The starting design is a 126-residue nanobody that sits against a Streptomyces 3-hydroxyacyl-ACP dehydratase, covering parts of its helices, loops and strands.

Target sequence: MTAPSVSLLGLEPRSVLRDGGAVTARATVDPGHEVFPGHYPGFPVLPGVCLIEYADRSILFDQRRLDRERELVAVDRCRFRAPVFPGDELTLRVEYADGDDAAPELRSDVVVSTGRGRVAELRLRHRTVATGAGR

Starting nanobody: QVQLVESGGGLVQAGGSLRLSCAASGRTFGIFLMGWYRQAPGKQRELVAAIFLGGRAKYGDFVKGRFTISRGNAKNTVYLQMNSLSVEDTAVYYCAAPSLEDMEGSIRIFKDFNYWGQGTQVTVSS

This is the structural model for those sequences.
């Protein structure tokens, strides 16, 4: 397979841990992130869509270490509750629907938090990508 | 609101190459995926390629390694490098993106596109 994807927004999980079927990912929002000068001048705030990529990458990482290739196919819910600022510590918690992390269509409930509380709630669907199926 | 503007189309001989560009402007921070679709006369639109913020790409089956989609970080610009073109690639190529702003239910990220460009013609001659 080709080289791994590189985040253009630089928001990658530093750790992805499993605990009783739930997944927790952590990352730090780089204050030097290239998005901040334009979003917004004088008041830097991380765009909410960066959290979708962060969640997707965290789920993909979790699944790949279980030898499962996944592809995000739907956003079933997306709520942004609070701003995310440069330097914030992000904690992402993923719970798979019905506790089933191996479902052919993976359904994920995601909560993202900072030290100030919950900043986003997402529901994502991933499909299984068949290895060697002529991609 | 988001505007998508394609450029780079034109006339090219079979076996040749073209590079398409799509520039997004307006309220672009809601865009997490951008893609290219094409439509030949009398046919339905079909996915050519799509790219996520982090650079992960998906291609239509007919591409067979001939096209490469890429994304510029700071400019909200997406490129489609098209190589080994054949007459069957003649079509109008459209840039498209889904938008979370209108999310009242599930968004299927390769099917439910809210914003479309005007299209750019690619014509491949023998």
């Amino acid at each position: 397979m080709t080289a791994p994807s590189v985040s253009l927004l630089g928001l990658e999980p530093r750790s992805v841990l499993r605990d009783g079927g739930a997944v927790t990912a952590r990352a730090t929002v780089d204050p030097g992130h290239e998005v901040f000068p334009g979003h917004y001048p004088g008041f830097p705030v991380l765009p909410g869509v960066c959290l979708i990529e962060y969640a997707d990458r965290s789920i993909l990482f979790d699944q790949r270490r279980l030898d499962r290739e996944r592809e995000l196919v739907a956003v079933d819910r997306c709520r942004f509750r609070a701003p995310v600022f440069p330097g914030d510590e992000l904690t992402l918690r993923v719970e798979y629907a019905d506790g089933d992390d191996a479902a052919p269509e993976l359904r994920s409930d995601v909560v993202v938090s900072t030290g100030r509380g919950r900043v986003a709630e997402l529901r994502l669907r991933h499909r299984t990508v068949a290895t060697g199926a002529g991609r | 609101q988001v505007q998508l503007v394609e450029s780079g189309g034109g006339l090219v001989q079979a076996g040749g190459s073209l590079r398409l560009s799509c520039a997004a402007s307006g309220r672009t921070f809601g865009i997490f995926l951008m893609g290219w679709y094409r439509q030949a006369p009398g046919k339905q639109r079909e996915l050519v390629a799509a790219i996520f913020l982090g650079g992960r790409a998906k291609y239509g089956d007919f591409v067979k390694g001939r096209f490469t989609i890429s994304r510029g970080n700071a400019k909200n610009t997406v490129y489609l490098q098209m190589n080994s073109l054949s007459v069957e690639d003649t079509a109008v190529y459209y840039c498209a993106a889904p938008s979370l702003e209108d999310m009242e239910g599930s968004i299927r990220i390769f099917k439910d596109f809210n914003y479309w460009g005007q299209g750019t013609q690619v014509t491949v001659s023998s």

Numbering runs sequentially along each chain, not by an antibody scheme. In CDR1, Phe29 and Phe32 rest on a target patch that includes Val35 and Val49. CDR2 meets the target's helices, and its Lys58 pairs with target Glu71. CDR3 follows a strand, where Ile107 and Ile109 form backbone hydrogen bonds with target Val75 and Val73, respectively.

Every structure and change in binding here comes from prediction, not measurement. Each variant is compared with the working design, the best so far.

## M103I

For the M103I variant, the predicted strength of binding persists. Binder Met103 lies against target Val75, Asp76 and Arg77, whereas the shorter isoleucine finds no steady contact. That packing apparently contributes little, and methionine stays.

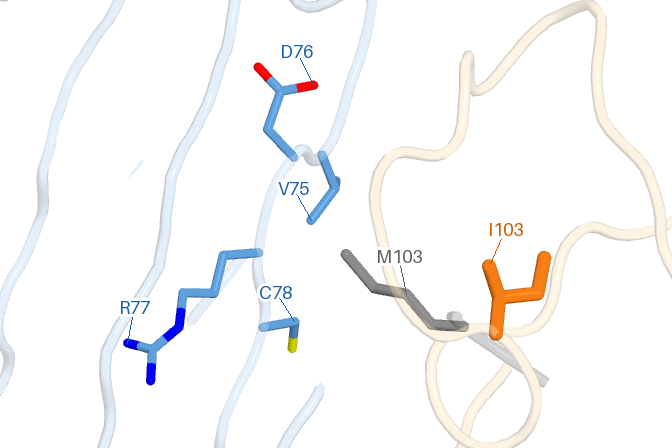
M103I beside target Val75 to Cys78, with the old side chain gray, the new one orange and target residues blue. Here and below, any dashes link polar atoms that lie close in one sampled model; the discussion ignores those that don't recur across predictions.

## F52Y

In the calculation, F52Y appears to be neutral. Binder Phe52 only grazes target Leu72, and tyrosine only grazes target Glu53 and Asp56. The added hydroxyl seems to find no firm partner, and the replacement is not kept.

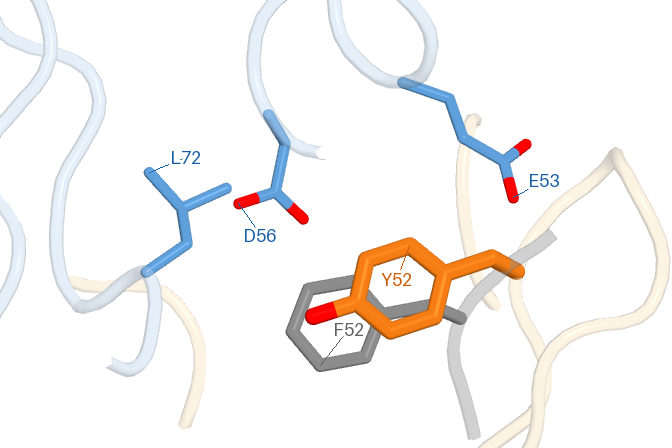
F52Y with target Glu53, Asp56 and Leu72.

## F110V

As modelled, F110V seems to hurt binding badly. Binder Phe110 rests against target Glu71, but with valine the nanobody cannot be placed reliably. The ring may support the interface or the shape of CDR3, and it stays.

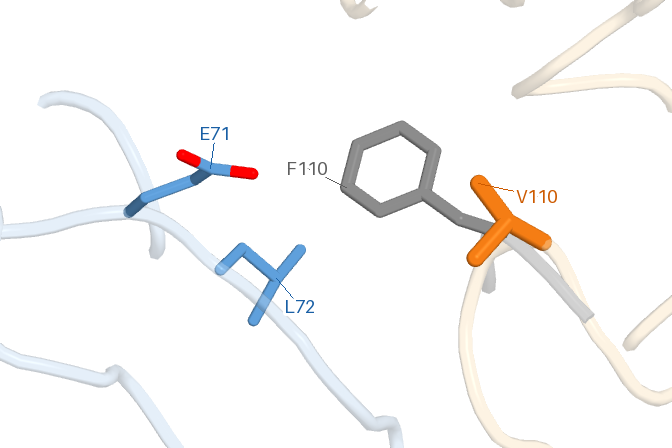
F110V with target Glu71 and Leu72.

## L53W

Prediction marks L53W as probably far tighter than the working design. Binder Leu53 contacts only target Leu9. Tryptophan reaches target Leu9, Val35, Pro47, Val49 and Cys50, and its backbone forms a hydrogen bond to target Glu53, which binder Phe52 now also touches. The broad indole plausibly covers a nonpolar patch that leucine cannot span. This variant becomes the working design.

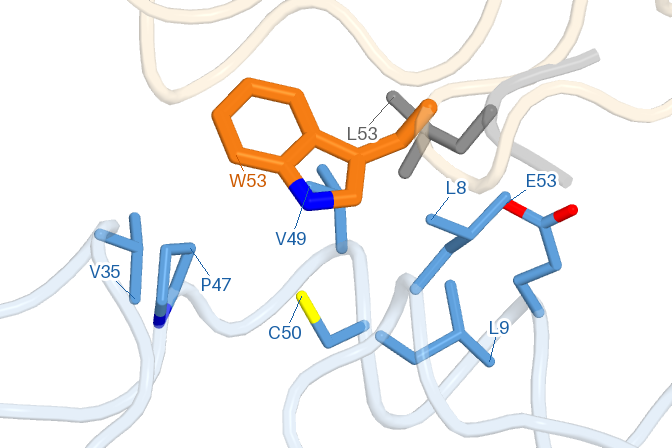
L53W among target Leu8, Leu9, Val35, Pro47, Val49, Cys50 and Glu53.

## I107L

In silico, the I107L variant's affinity declines. Both residues form the backbone hydrogen bond with target Val75, although binder Phe110 loses contact with target Glu71. Isoleucine branches at its β-carbon, which favors an extended backbone, so leucine may support strand pairing less well. Isoleucine is retained.

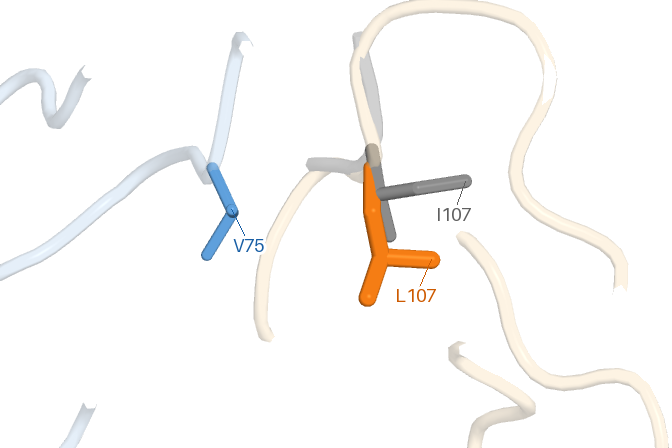
I107L opposite target Val75.

## R56Y

The binder bearing R56Y is predicted to hold the target far less well than the working design does. Binder Arg56 forms salt bridges with target Glu53 and Asp56, despite the like charge of target Arg57 nearby. Tyrosine merely brushes that glutamate, and binder Phe110 leaves target Glu71. Removing a positive charge from this acidic pair is the likely cost, and arginine stays.

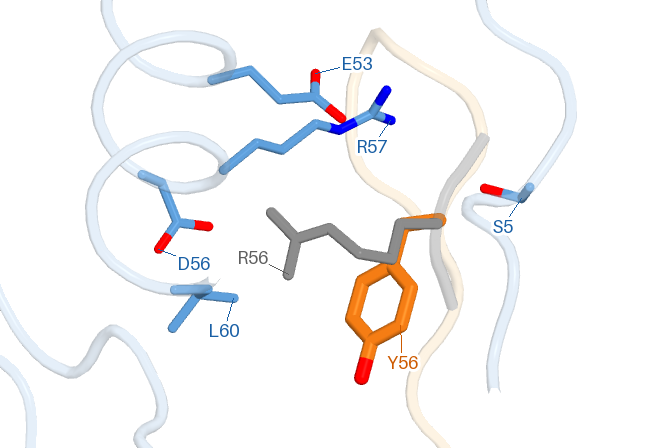
R56Y with target Glu53, Asp56, Arg57 and their neighbors.

## K58L

For the K58L variant, the computed strength of binding shrinks sharply. Binder Lys58 lies against target Glu71 and forms a salt bridge with it, close to target Arg127. With leucine, no dependable arrangement emerges. The ion pair presumably outweighs any repulsion from the arginine, and lysine is kept.

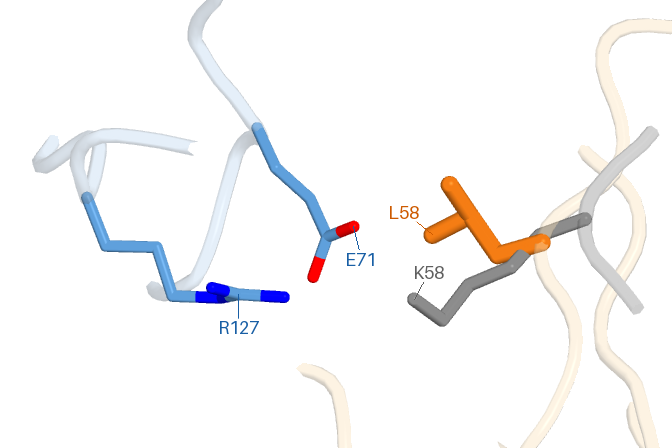
K58L with target Glu71 and Arg127.

## R108N

In the model, R108N appears to compromise binding. Both residues only skim target Val73 and Ala74, and binder Met103 even gains contact with target Cys78. The contacts do not explain the loss. The working design is unchanged.

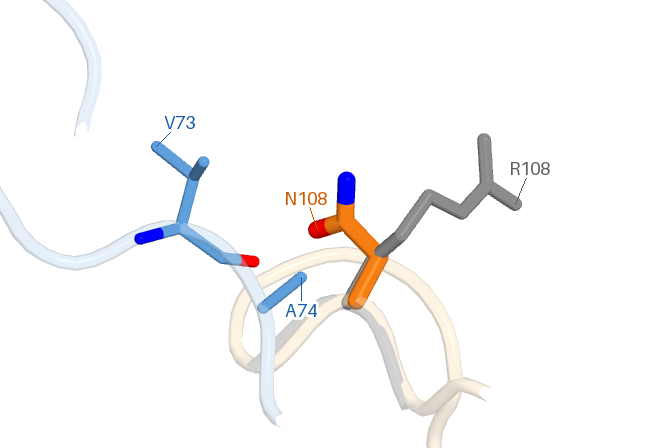
R108N beside target Val73 and Ala74.

## G30R

As computed, G30R seems to leave binding unchanged. Glycine and arginine alike make only glancing contact with target Val49, suggesting room for a long side chain but little for it to grip. Glycine stays.

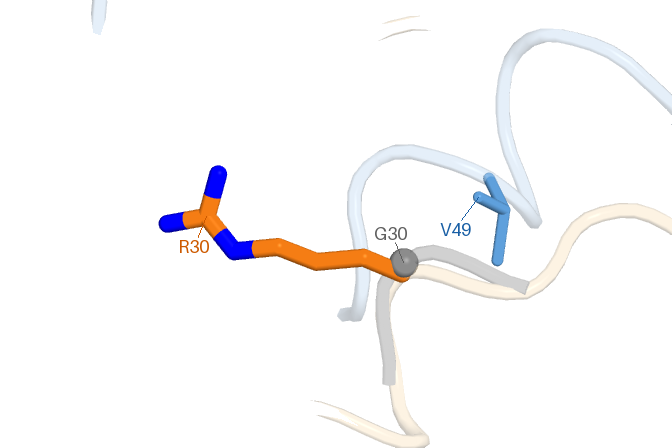
G30R near target Val49.

## F110R

Prediction marks F110R as probably far looser than the working design. Binder Phe110 lies against target Glu71, with which arginine could in principle pair, yet the variant has no reliable placement. Since valine also fares badly, the position seems to need a large nonpolar or aromatic group. Phenylalanine remains.

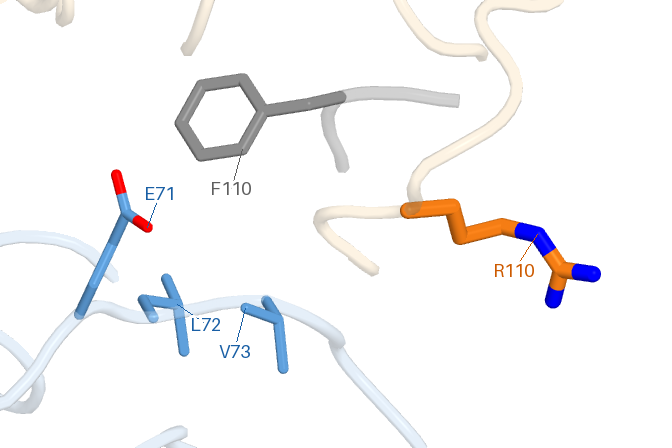
F110R laid onto the earlier design's pose, with target Glu71, Leu72 and Val73.

## I109L

In silico, the I109L variant's affinity falls below that of the working design. Leucine preserves isoleucine's contacts with target Leu72, Val73 and Ala74, including the backbone hydrogen bond, and adds target Val75. Elsewhere, binder Phe52 and Trp53 lose their interactions with target Glu53, and binder Leu100 parts from target Ile52. The altered branching may shift the whole nanobody, trading one local contact for losses farther away. The replacement is dropped.

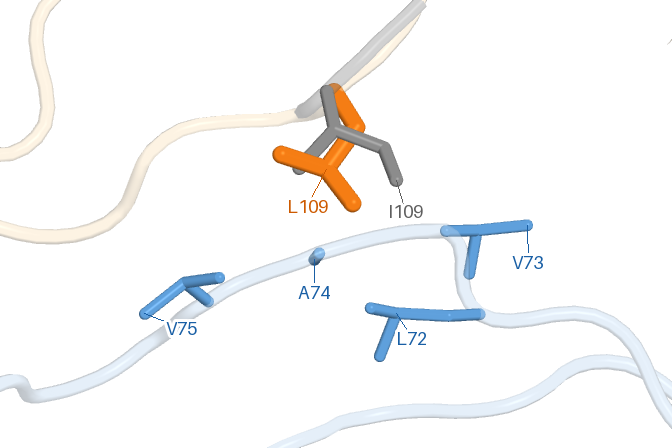
I109L along target Leu72 to Val75.

## I107V

The binder bearing I107V is expected to hold the target better than the working design does. The backbone hydrogen bond with target Val75 persists, while binder Phe110 loses contact with target Glu71, so the contacts alone do not explain the gain. Valine keeps the β-branch that leucine lacks and is smaller than isoleucine, which may ease strand pairing. The working design now carries L53W+I107V.

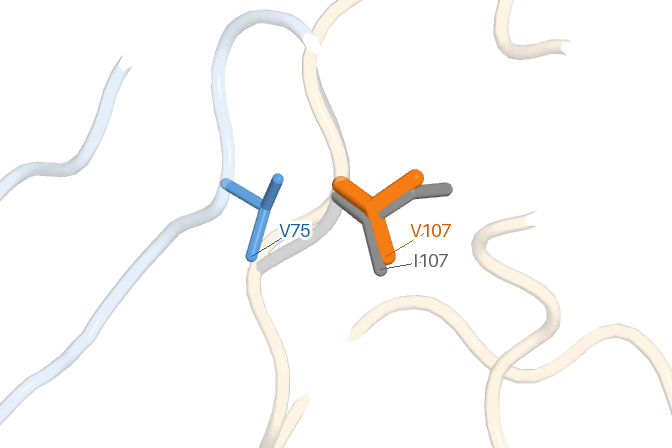
I107V opposite target Val75.

## W53L

For the W53L variant, the predicted strength of binding shrinks. Binder Trp53 covers target Leu9, Val35, Val49 and Cys50, whereas leucine reaches only the first. A backbone hydrogen bond to target Glu53 appears, and binder Phe110 regains target Glu71, but these evidently do not compensate. This reversal supports nonpolar coverage as the source of tryptophan's advantage, and tryptophan stays.

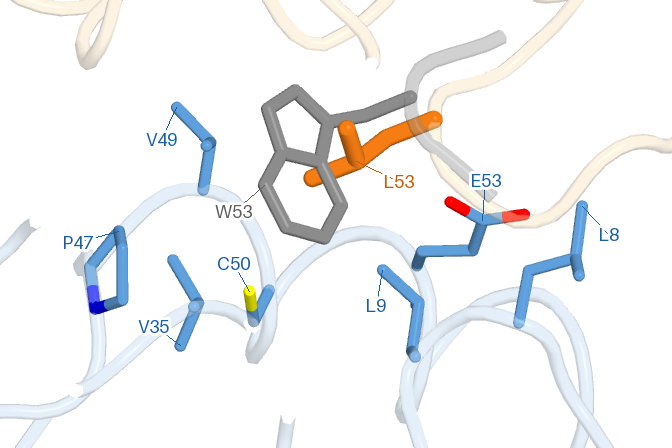
W53L among target Leu8, Leu9, Val35, Pro47, Val49, Cys50 and Glu53.

## S106T

In the calculation, S106T appears to be neutral. Binder Ser106 forms hydrogen bonds with target Asp76 and Arg125. Threonine keeps its bond and packing with the aspartate alone, so the link to the arginine may be dispensable. Serine is retained.

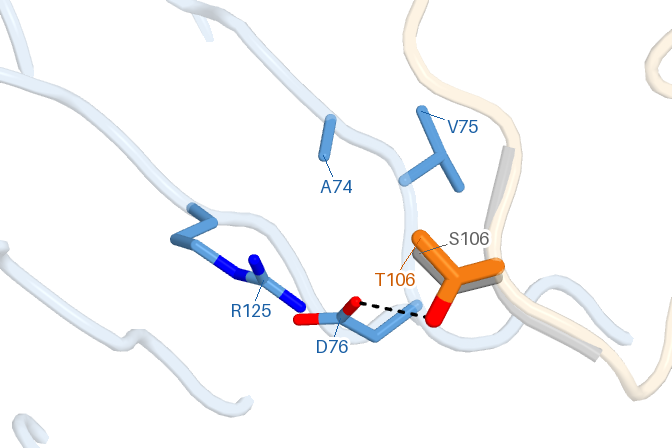
S106T with target Ala74, Val75, Asp76 and Arg125.

## V107F

As modelled, V107F seems to hurt binding severely. The backbone hydrogen bond with target Val75 survives, but binder Trp53 loses target Val49 and binder Leu100 loses target Val75. A bulky ring without a β-branch probably disturbs how the loops are seated. Valine stays.

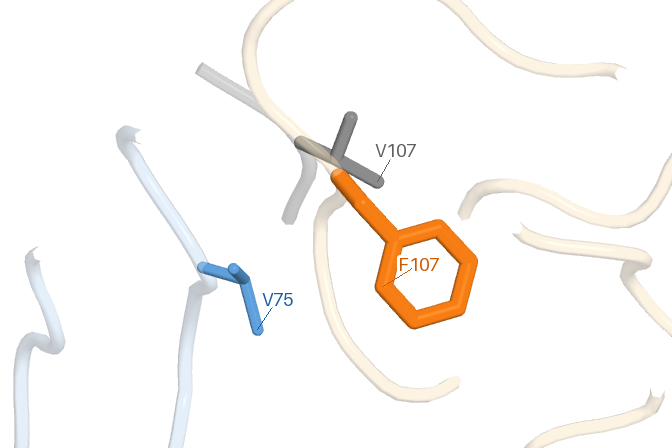
V107F opposite target Val75.

## What the predictions favor

The best design is L53W+I107V. It is predicted to bind far better than the starting nanobody, with moderate confidence in the modelled interface.

Final nanobody: QVQLVESGGGLVQAGGSLRLSCAASGRTFGIFLMGWYRQAPGKQRELVAAIFWGGRAKYGDFVKGRFTISRGNAKNTVYLQMNSLSVEDTAVYYCAAPSLEDMEGSVRIFKDFNYWGQGTQVTVSS

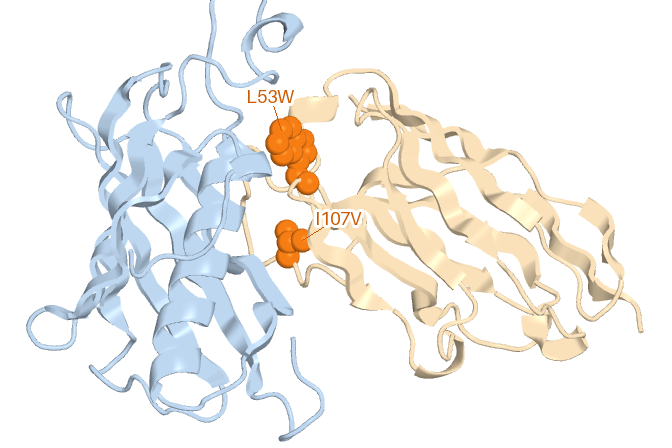
The final complex, with the target pale blue, the binder pale orange and the L53W+I107V side chains as orange spheres.

The predictions favor a binder that combines nonpolar cover, charge pairing and strand pairing. Tryptophan at binder position 53 spans the target patch of Leu9, Val35, Val49 and Cys50. Positive side chains at binder positions 56 and 58 meet target Asp56 and Glu71. Along the target strand at Val73 to Val75, β-branched binder residues do best: a compact valine at 107 and isoleucine at 109. Binder Arg108 and Phe110 are also worth keeping, although their direct contacts do not account for their value.

The conservative replacements at binder positions 52, 103 and 106, and arginine at 30, make little predicted difference. The changes to avoid in the binder are shrinking position 53, neutralizing 56 or 58, placing leucine at 107 or 109, adding bulk at 107, and removing the ring at 110.